Engineer: The target is a DUF6950 domain-containing protein from a viral metagenome: MRCPGWEYSLVAYANAQLGRPFLWGETDCFSLAREALGVILAPNPLANVPGYTSREEADEVAGAVLDVADALERLGAYSRPISFAQQGDVVTIPGDDGSGLPRFGFVPDGRGRLMTSDPIGGVEILPLNNAPAGSLAWRWA

The starting nanobody, numbered sequentially along its chain, is: QVQLQESGGGLVQPGGSLRLSCAASGTIVSLASLGWYRQAPGKERELVASILDEEYIRYAESVEGRFTISRDNVKNTLYLQMNSLKPEDTAMYYCRDNLWQSWGQGTQVTVSS

The predicted pose of the binder on its target:
């Protein structure tokens, strides 16, 4: 169920993340999306994914997931093409190596952009309309 | 894939200026996802500057006030104006697409007397 006032709370959350460095388990792309979703939904559908504090631990958590899209659907999400992304959607961007995990992000507001993070650049805001082919928006009813 | 070609590097004295250019081309091109990065000898790559819009311009603390990022959407080119250059600015400078996570080949900037 969506939290009362989640739209304003999500914008506030996103603004608080700007300028932060990349930290595994805190500001990495999945952790940002998971915490954003916790602002939007109670209970948070991603709350039970194990925490981590390093790349190695993150890889172990990821290794337990055979298909991220299937996992999200089993948790109650449905996908739309990225062109239909709306505030509050979680975004997946395909991995570059064909066998890698997707990169996560979320749509913080109605201004056509997504928030994600990168080990080199830290937390960043990027345009949705430049998203790679195969990017998806994920929404919980 | 996005193709990125940097130019404008060179050797310059301390206090000098250089203007770097990044010509972007390829299947999907947007200057709004591009940024400038650098790698000094023996160091990791770091963000120098990125721009989504006039509202979201980021600079590394070490270059703020001296470097200016800009873009020309007609020429599909991202620029980095580097003023008051210091020896510690010596590095290979890269243009990068932050969504596609693809890199240009880089252009060398060397600041020395």
């Amino acid at each position: 169920m969506r939290c009362p006032g989640w739209e304003y709370s999500l914008v506030a959350y996103a603004n608080a993340q700007l300028g932060r460095p990349f930290l595994w388990g805190e500001t990495d792309c999945f952790s940002l999306a998971r915490e954003a979703l916790g602002v939007i939904l109670a209970p948070n559908p991603l709350a039970n994914v194990p925490g981590y504090t390093s790349r190695e631990e993150a890889d172990e958590v990821a290794g337990a997931v055979l298909d991220v899209a299937d996992a999200l659907e089993r948790l109650g999400a449905y996908s739309r093409p990225i062109s239909f992304a709306q505030q509050g959607d979680v975004v997946t961007i395909p991995g570059d190596d064909g066998s890698g995990l997707p990169r996560f992000g979320f749509v913080p507001d109605g201004r056509g952009r997504l928030m994600t993070s990168d080990p080199i650049g830290g937390v960043e805001i990027l345009p949705l309309n430049n998203a790679p082919a195969g990017s998806l928006a994920w929404r919980w009813a | 894939q996005v193709q990125l070609q940097e130019s404008g590097g060179g050797l310059v004295q301390p206090g000098g200026s250089l203007r770097l250019s990044c010509a972007a081309s390829g299947t999907i091109v947007s200057l709004a996802s591009l940024g400038w990065y650098r790698q000094a000898p023996g160091k990791e790559r770091e963000l120098v500057a990125s721009i989504l819009d006039e509202e979201y311009i980021r600079y590394a603390e070490s270059v703020e006030g001296r470097f200016t990022i800009s873009r020309d959407n007609v020429k599909n080119t991202l620029y980095l104006q580097m003023n008051s250059l210091k020896p510690e600015d010596t590095a290979m400078y890269y243009c990068r697409d932050n969504l596609w996570q693809s890199w240009g080949q880089g252009t060398q900037v060397t600041v020395s007397s």

Analyst: The structures and binding effects, however plausible, are computed rather than measured.

Engineer: What does L99V do in the binder's CDR3?

Analyst: It is predicted to destabilize the complex severely. Leu99 packs against the target's Leu126, Asn130 and Ala131, and its backbone hydrogen-bonds to the target's Arg103. With valine, no reliable binding arrangement emerges. The shorter, beta-branched side chain may fit this patch poorly.

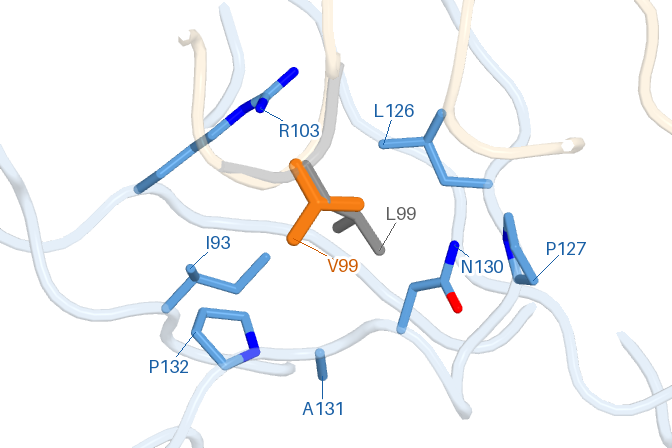
L99V, with the old side chain gray, the new one orange and target residues blue, including Arg103, Leu126 and Asn130. Dashes in these pictures mark polar contacts in a single prediction; some don't hold up in repeat predictions, and the text doesn't count them.

Engineer: What about E55D in CDR2?

Analyst: This candidate scores about level with the starting design, so Glu55 stays. Glutamate forms a salt bridge with the target's Arg111, while the shorter aspartate makes no lasting contact. That bridge seems to contribute little here.

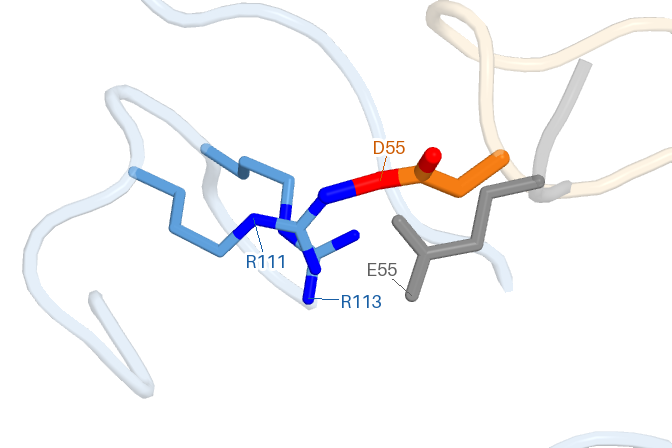
E55D beside the target's Arg111 and Arg113.

Engineer: And L99A?

Analyst: It scores far below the starting design, and the model cannot place the binder with confidence. Alanine's methyl group probably cannot replace leucine's packing on the target's Leu126, Asn130 and Ala131. Together with valine, this suggests the position needs reach.

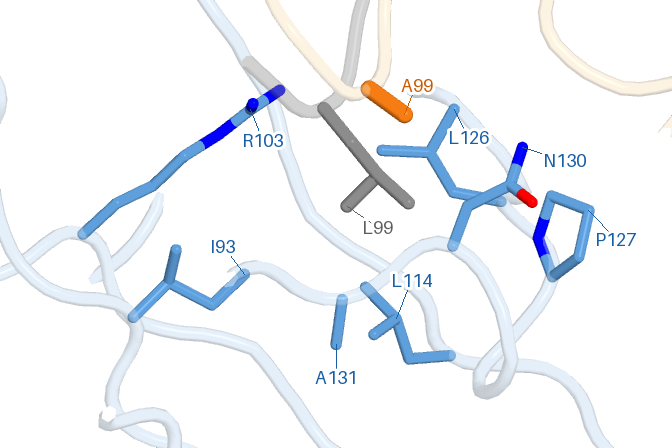
L99A with the target's Arg103, Leu126, Asn130 and Ala131.

Engineer: How does Q101H in CDR3 fare?

Analyst: It is predicted to stabilize the complex and becomes the working design. Gln101 lies against the target's Arg103 and hydrogen-bonds to its Asp118. Histidine both packs against and hydrogen-bonds to Asp96 and Arg103. Its flat ring can donate and accept hydrogen bonds, which may suit these oppositely charged neighbors.

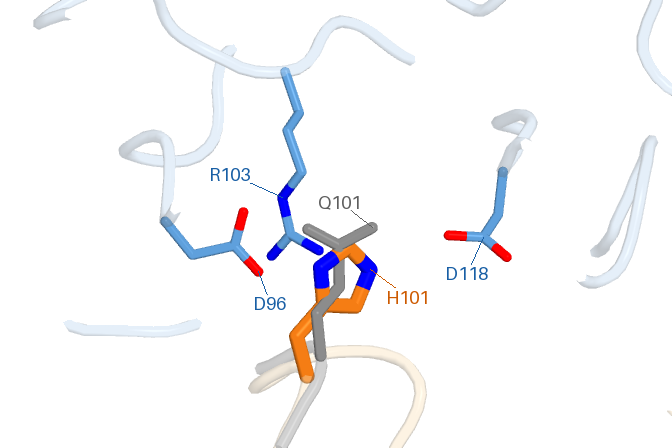
Q101H among the target's Asp96, Arg103 and Asp118.

Engineer: Suppose S33I in CDR1 joins N98Q and W100L in CDR3.

Analyst: Together they score far below the working design. Originally Ser33 touches the target's Pro127, Asn98 touches Leu126, and Trp100 rests on Pro132 while hydrogen-bonding to the Asn130 backbone. The candidate has no dependable predicted position on the target, so no single replacement can be blamed.

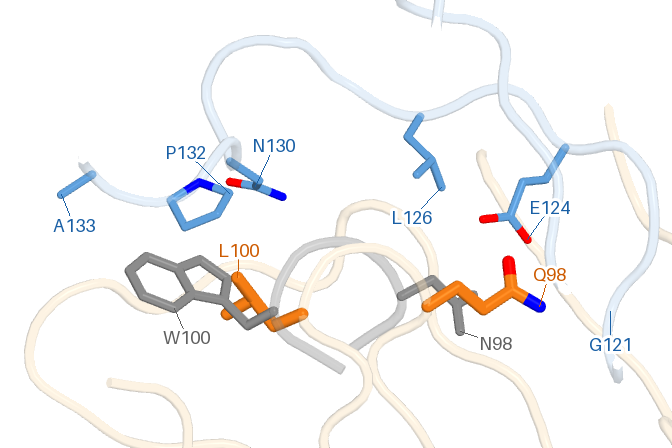
N98Q and W100L near the target's Leu126, Asn130 and Pro132.

Engineer: What about S30N in CDR1, with R96N and W100L in CDR3?

Analyst: A large destabilization is predicted, again without a trustworthy arrangement. Ser30 only grazes the target's Asn130, but Arg96 forms a salt bridge with its Asp118. Neutral asparagine cannot supply that charge, and leucine lacks Trp100's hydrogen-bonding side chain. Both this candidate and the previous one contain W100L, though neither isolates it.

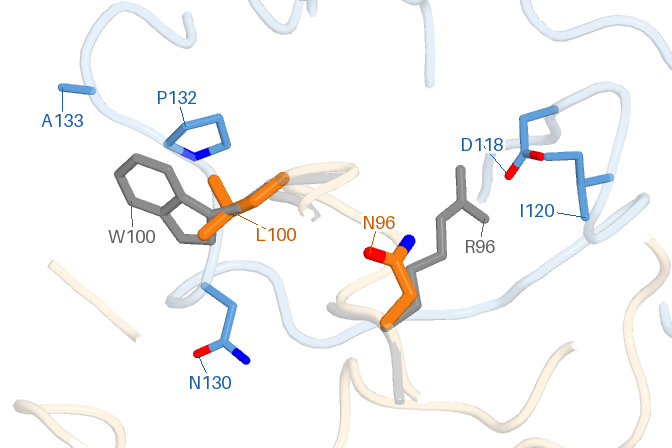
W100L and R96N with the target's Asp118, Asn130 and Pro132.

Engineer: What does L52M do in CDR2?

Analyst: The predicted stability is essentially unchanged, and Leu52 stays. Leucine packs on the target's Ile125 and Leu126, whereas methionine lies against Glu124. The binder's Tyr56 and Arg58 also gain contacts with the target's Gly19. The exchange appears to even out.

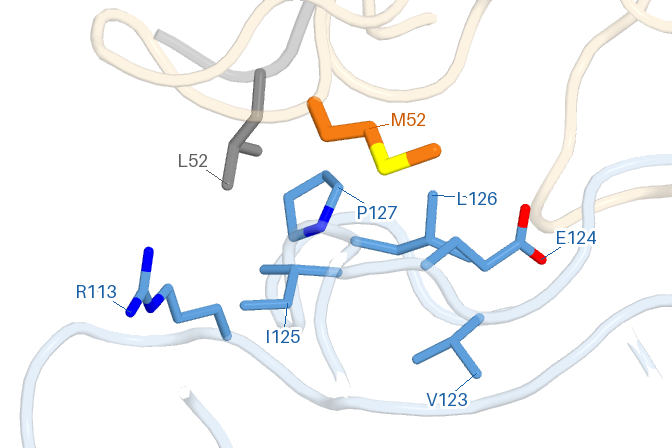
L52M beside the target's Glu124, Ile125 and Leu126.

Engineer: And W100R by itself?

Analyst: It scores far above the working design and takes its place. Arginine keeps tryptophan's packing on the target's Pro132 and its hydrogen bond to the Asn130 backbone, then adds another to Asn130. Elsewhere, the binder's Ser33 gains a hydrogen bond to Asn130, and His101 gains one to Asp118. A long, flexible side chain with several donors probably suits this spot better than a rigid ring.

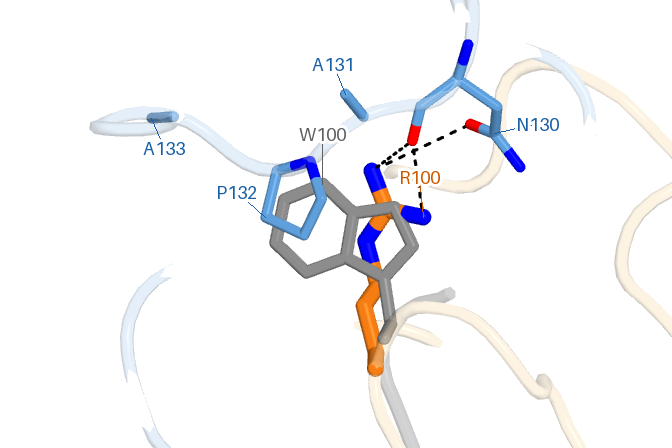
W100R against the target's Asn130, Ala131 and Pro132.

Engineer: How do V29Y, R58V and H101D behave together, one in each CDR?

Analyst: They are predicted to destabilize the complex greatly. Tyr29 keeps valine's backbone hydrogen bond to the target's Asn130 but shifts its packing to Asn129. Val58 loses arginine's hydrogen bonds to the backbone of Gly121 and Val123. Asp101 gives up histidine's contacts and puts a negative charge near the target's Asp96. Other contacts rearrange too. Repulsion and lost hydrogen bonds are plausible causes, but their shares are unknown.

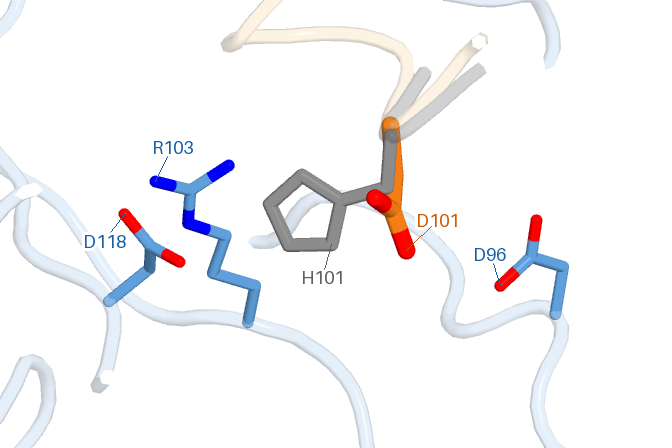
H101D among the target's Asp96, Arg103 and Asp118.

Engineer: What happens with E55D, L99M and H101R?

Analyst: This combination is predicted to stabilize the complex, and all three enter the working design. Asp55 retains glutamate's salt bridge to the target's Arg111 this time. Met99 preserves leucine's contacts and adds Ala131, which leucine no longer touches in the preceding design. Arg101 replaces histidine's hydrogen bonds with salt bridges to the target's Asp96 and Asp118, despite sitting near positive Arg103. The binder's Ala32 and Ser33 lose contacts. The paired salt bridges are an attractive explanation, but no replacement can take sole credit.

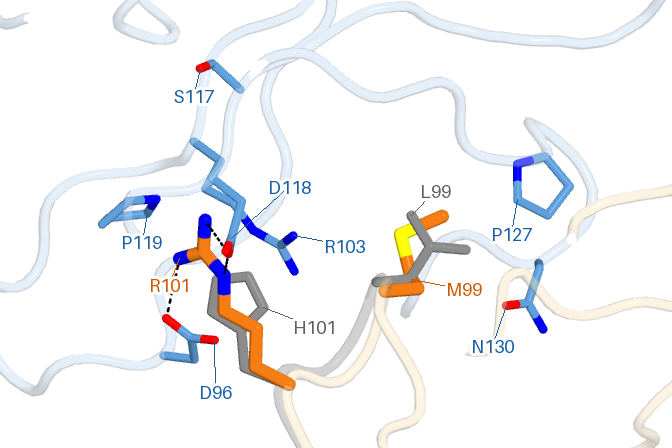
L99M and H101R with the target's Asp96, Arg103, Asp118, Pro127 and Asn130.

Engineer: What about S33R in CDR1?

Analyst: It scores far below the working design. Serine just brushes the target's Ile125, Leu126 and Pro127. Arginine packs on Leu126 without finding a charged partner, while the binder's Leu47 loses contact with Gly121 and Leu52 with Arg113. A bulky, charged group may fit badly against this hydrophobic stretch and displace the binder.

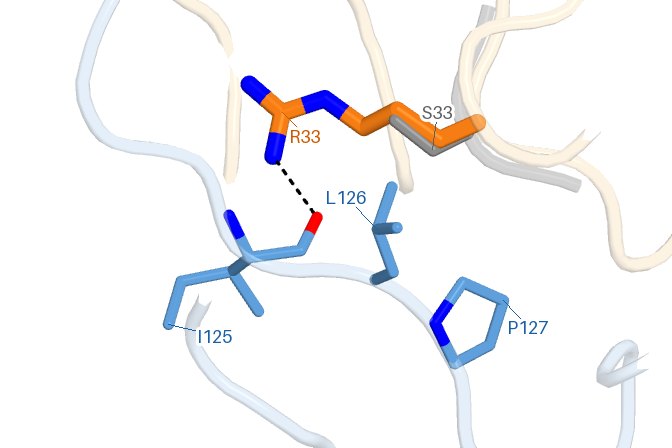
S33R beside the target's Ile125, Leu126 and Pro127.

Engineer: Take Y56F in CDR2, with R96I and R100T in CDR3.

Analyst: The complex is predicted to be much less stable. Phe56 keeps tyrosine's contact with the target's Leu18 but loses Ile125. Ile96 gives up the Asp118 salt bridge, and Thr100 still touches Pro132 but drops the hydrogen bond to the Asn130 backbone. CDR1 gains contacts while Leu47 and Leu52 lose some. Losing both arginines probably matters, although the effects cannot be separated.

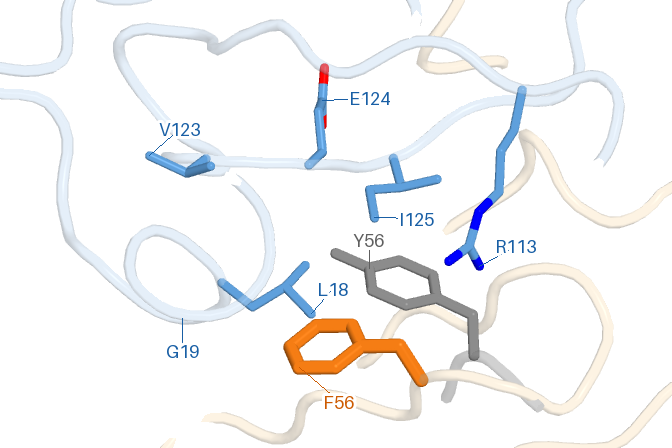
Y56F near the target's Leu18 and Ile125.

Engineer: How does M99F compare?

Analyst: It scores below the working design, so methionine stays. Phenylalanine retains methionine's contacts and also reaches the target's Ile93 and Leu114, while the binder's Leu52 loses Arg113. The added packing does not explain the decline. Perhaps the rigid ring is harder to accommodate than a flexible chain.

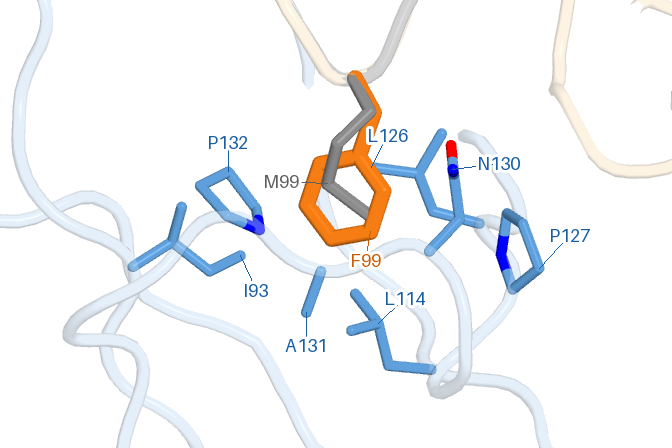
M99F with the target's Ile93, Leu114, Leu126, Pro127 and Pro132.

Engineer: And R96N alone?

Analyst: It is predicted to destabilize the complex. Arginine's salt bridge with the target's Asp118 disappears, and asparagine finds no steady partner. The binder's Arg45 gains packing on Ile120 and Asn98 a backbone hydrogen bond to Arg103, apparently without compensating. This isolated replacement supports a role for Arg96's charge and reach.

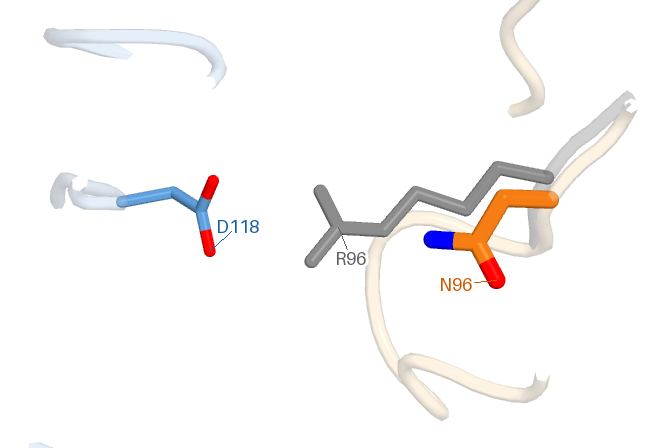
R96N opposite the target's Asp118.

Engineer: What does N98S do in CDR3?

Analyst: It scores below the working design. Asparagine and serine both only skim the target's Arg103, Glu124 and Leu126, though the binder's Leu47 loses contact with Gly121. These contacts offer little explanation, and an effect on loop shape is only a guess.

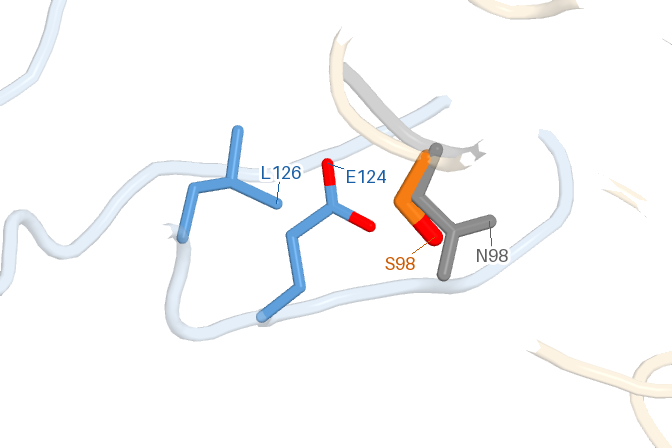
N98S near the target's Glu124 and Leu126.

Engineer: Which design comes out best overall?

Analyst: The one carrying E55D, L99M, W100R and Q101R. It scores far above the start, with a confidently predicted interface: QVQLQESGGGLVQPGGSLRLSCAASGTIVSLASLGWYRQAPGKERELVASILDEDYIRYAESVEGRFTISRDNVKNTLYLQMNSLKPEDTAMYYCRDNMRRSWGQGTQVTVSS

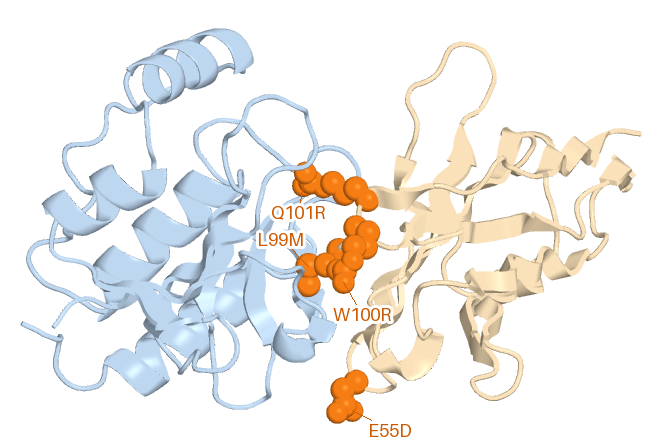
The final complex, with the target pale blue, the binder pale orange and side chains that differ from the start as orange spheres.

Engineer: So what does this target want from a binder?

Analyst: The predictions favor an interface led by CDR3. Position 99 suits a long, nonaromatic hydrophobic side chain, leucine or methionine, against the target's Leu126 to Pro132 stretch. Arginine at 100 hydrogen-bonds to Asn130, while arginines at 96 and 101 meet the target's acidic Asp118 and, for 101, Asp96.

Around them, the binder's Leu52 and Tyr56 cover Ile125, Arg58 bonds to the target's backbone, and framework Tyr37 and Trp103 pack on Ile120. Position 52 also tolerates methionine, and 55 takes either acid.

The predictions disfavor valine, alanine or phenylalanine at 99, arginine at 33, serine at 98 and removing the charge at 96. An acid at 101 also looks unfavorable, though it appears only alongside other replacements.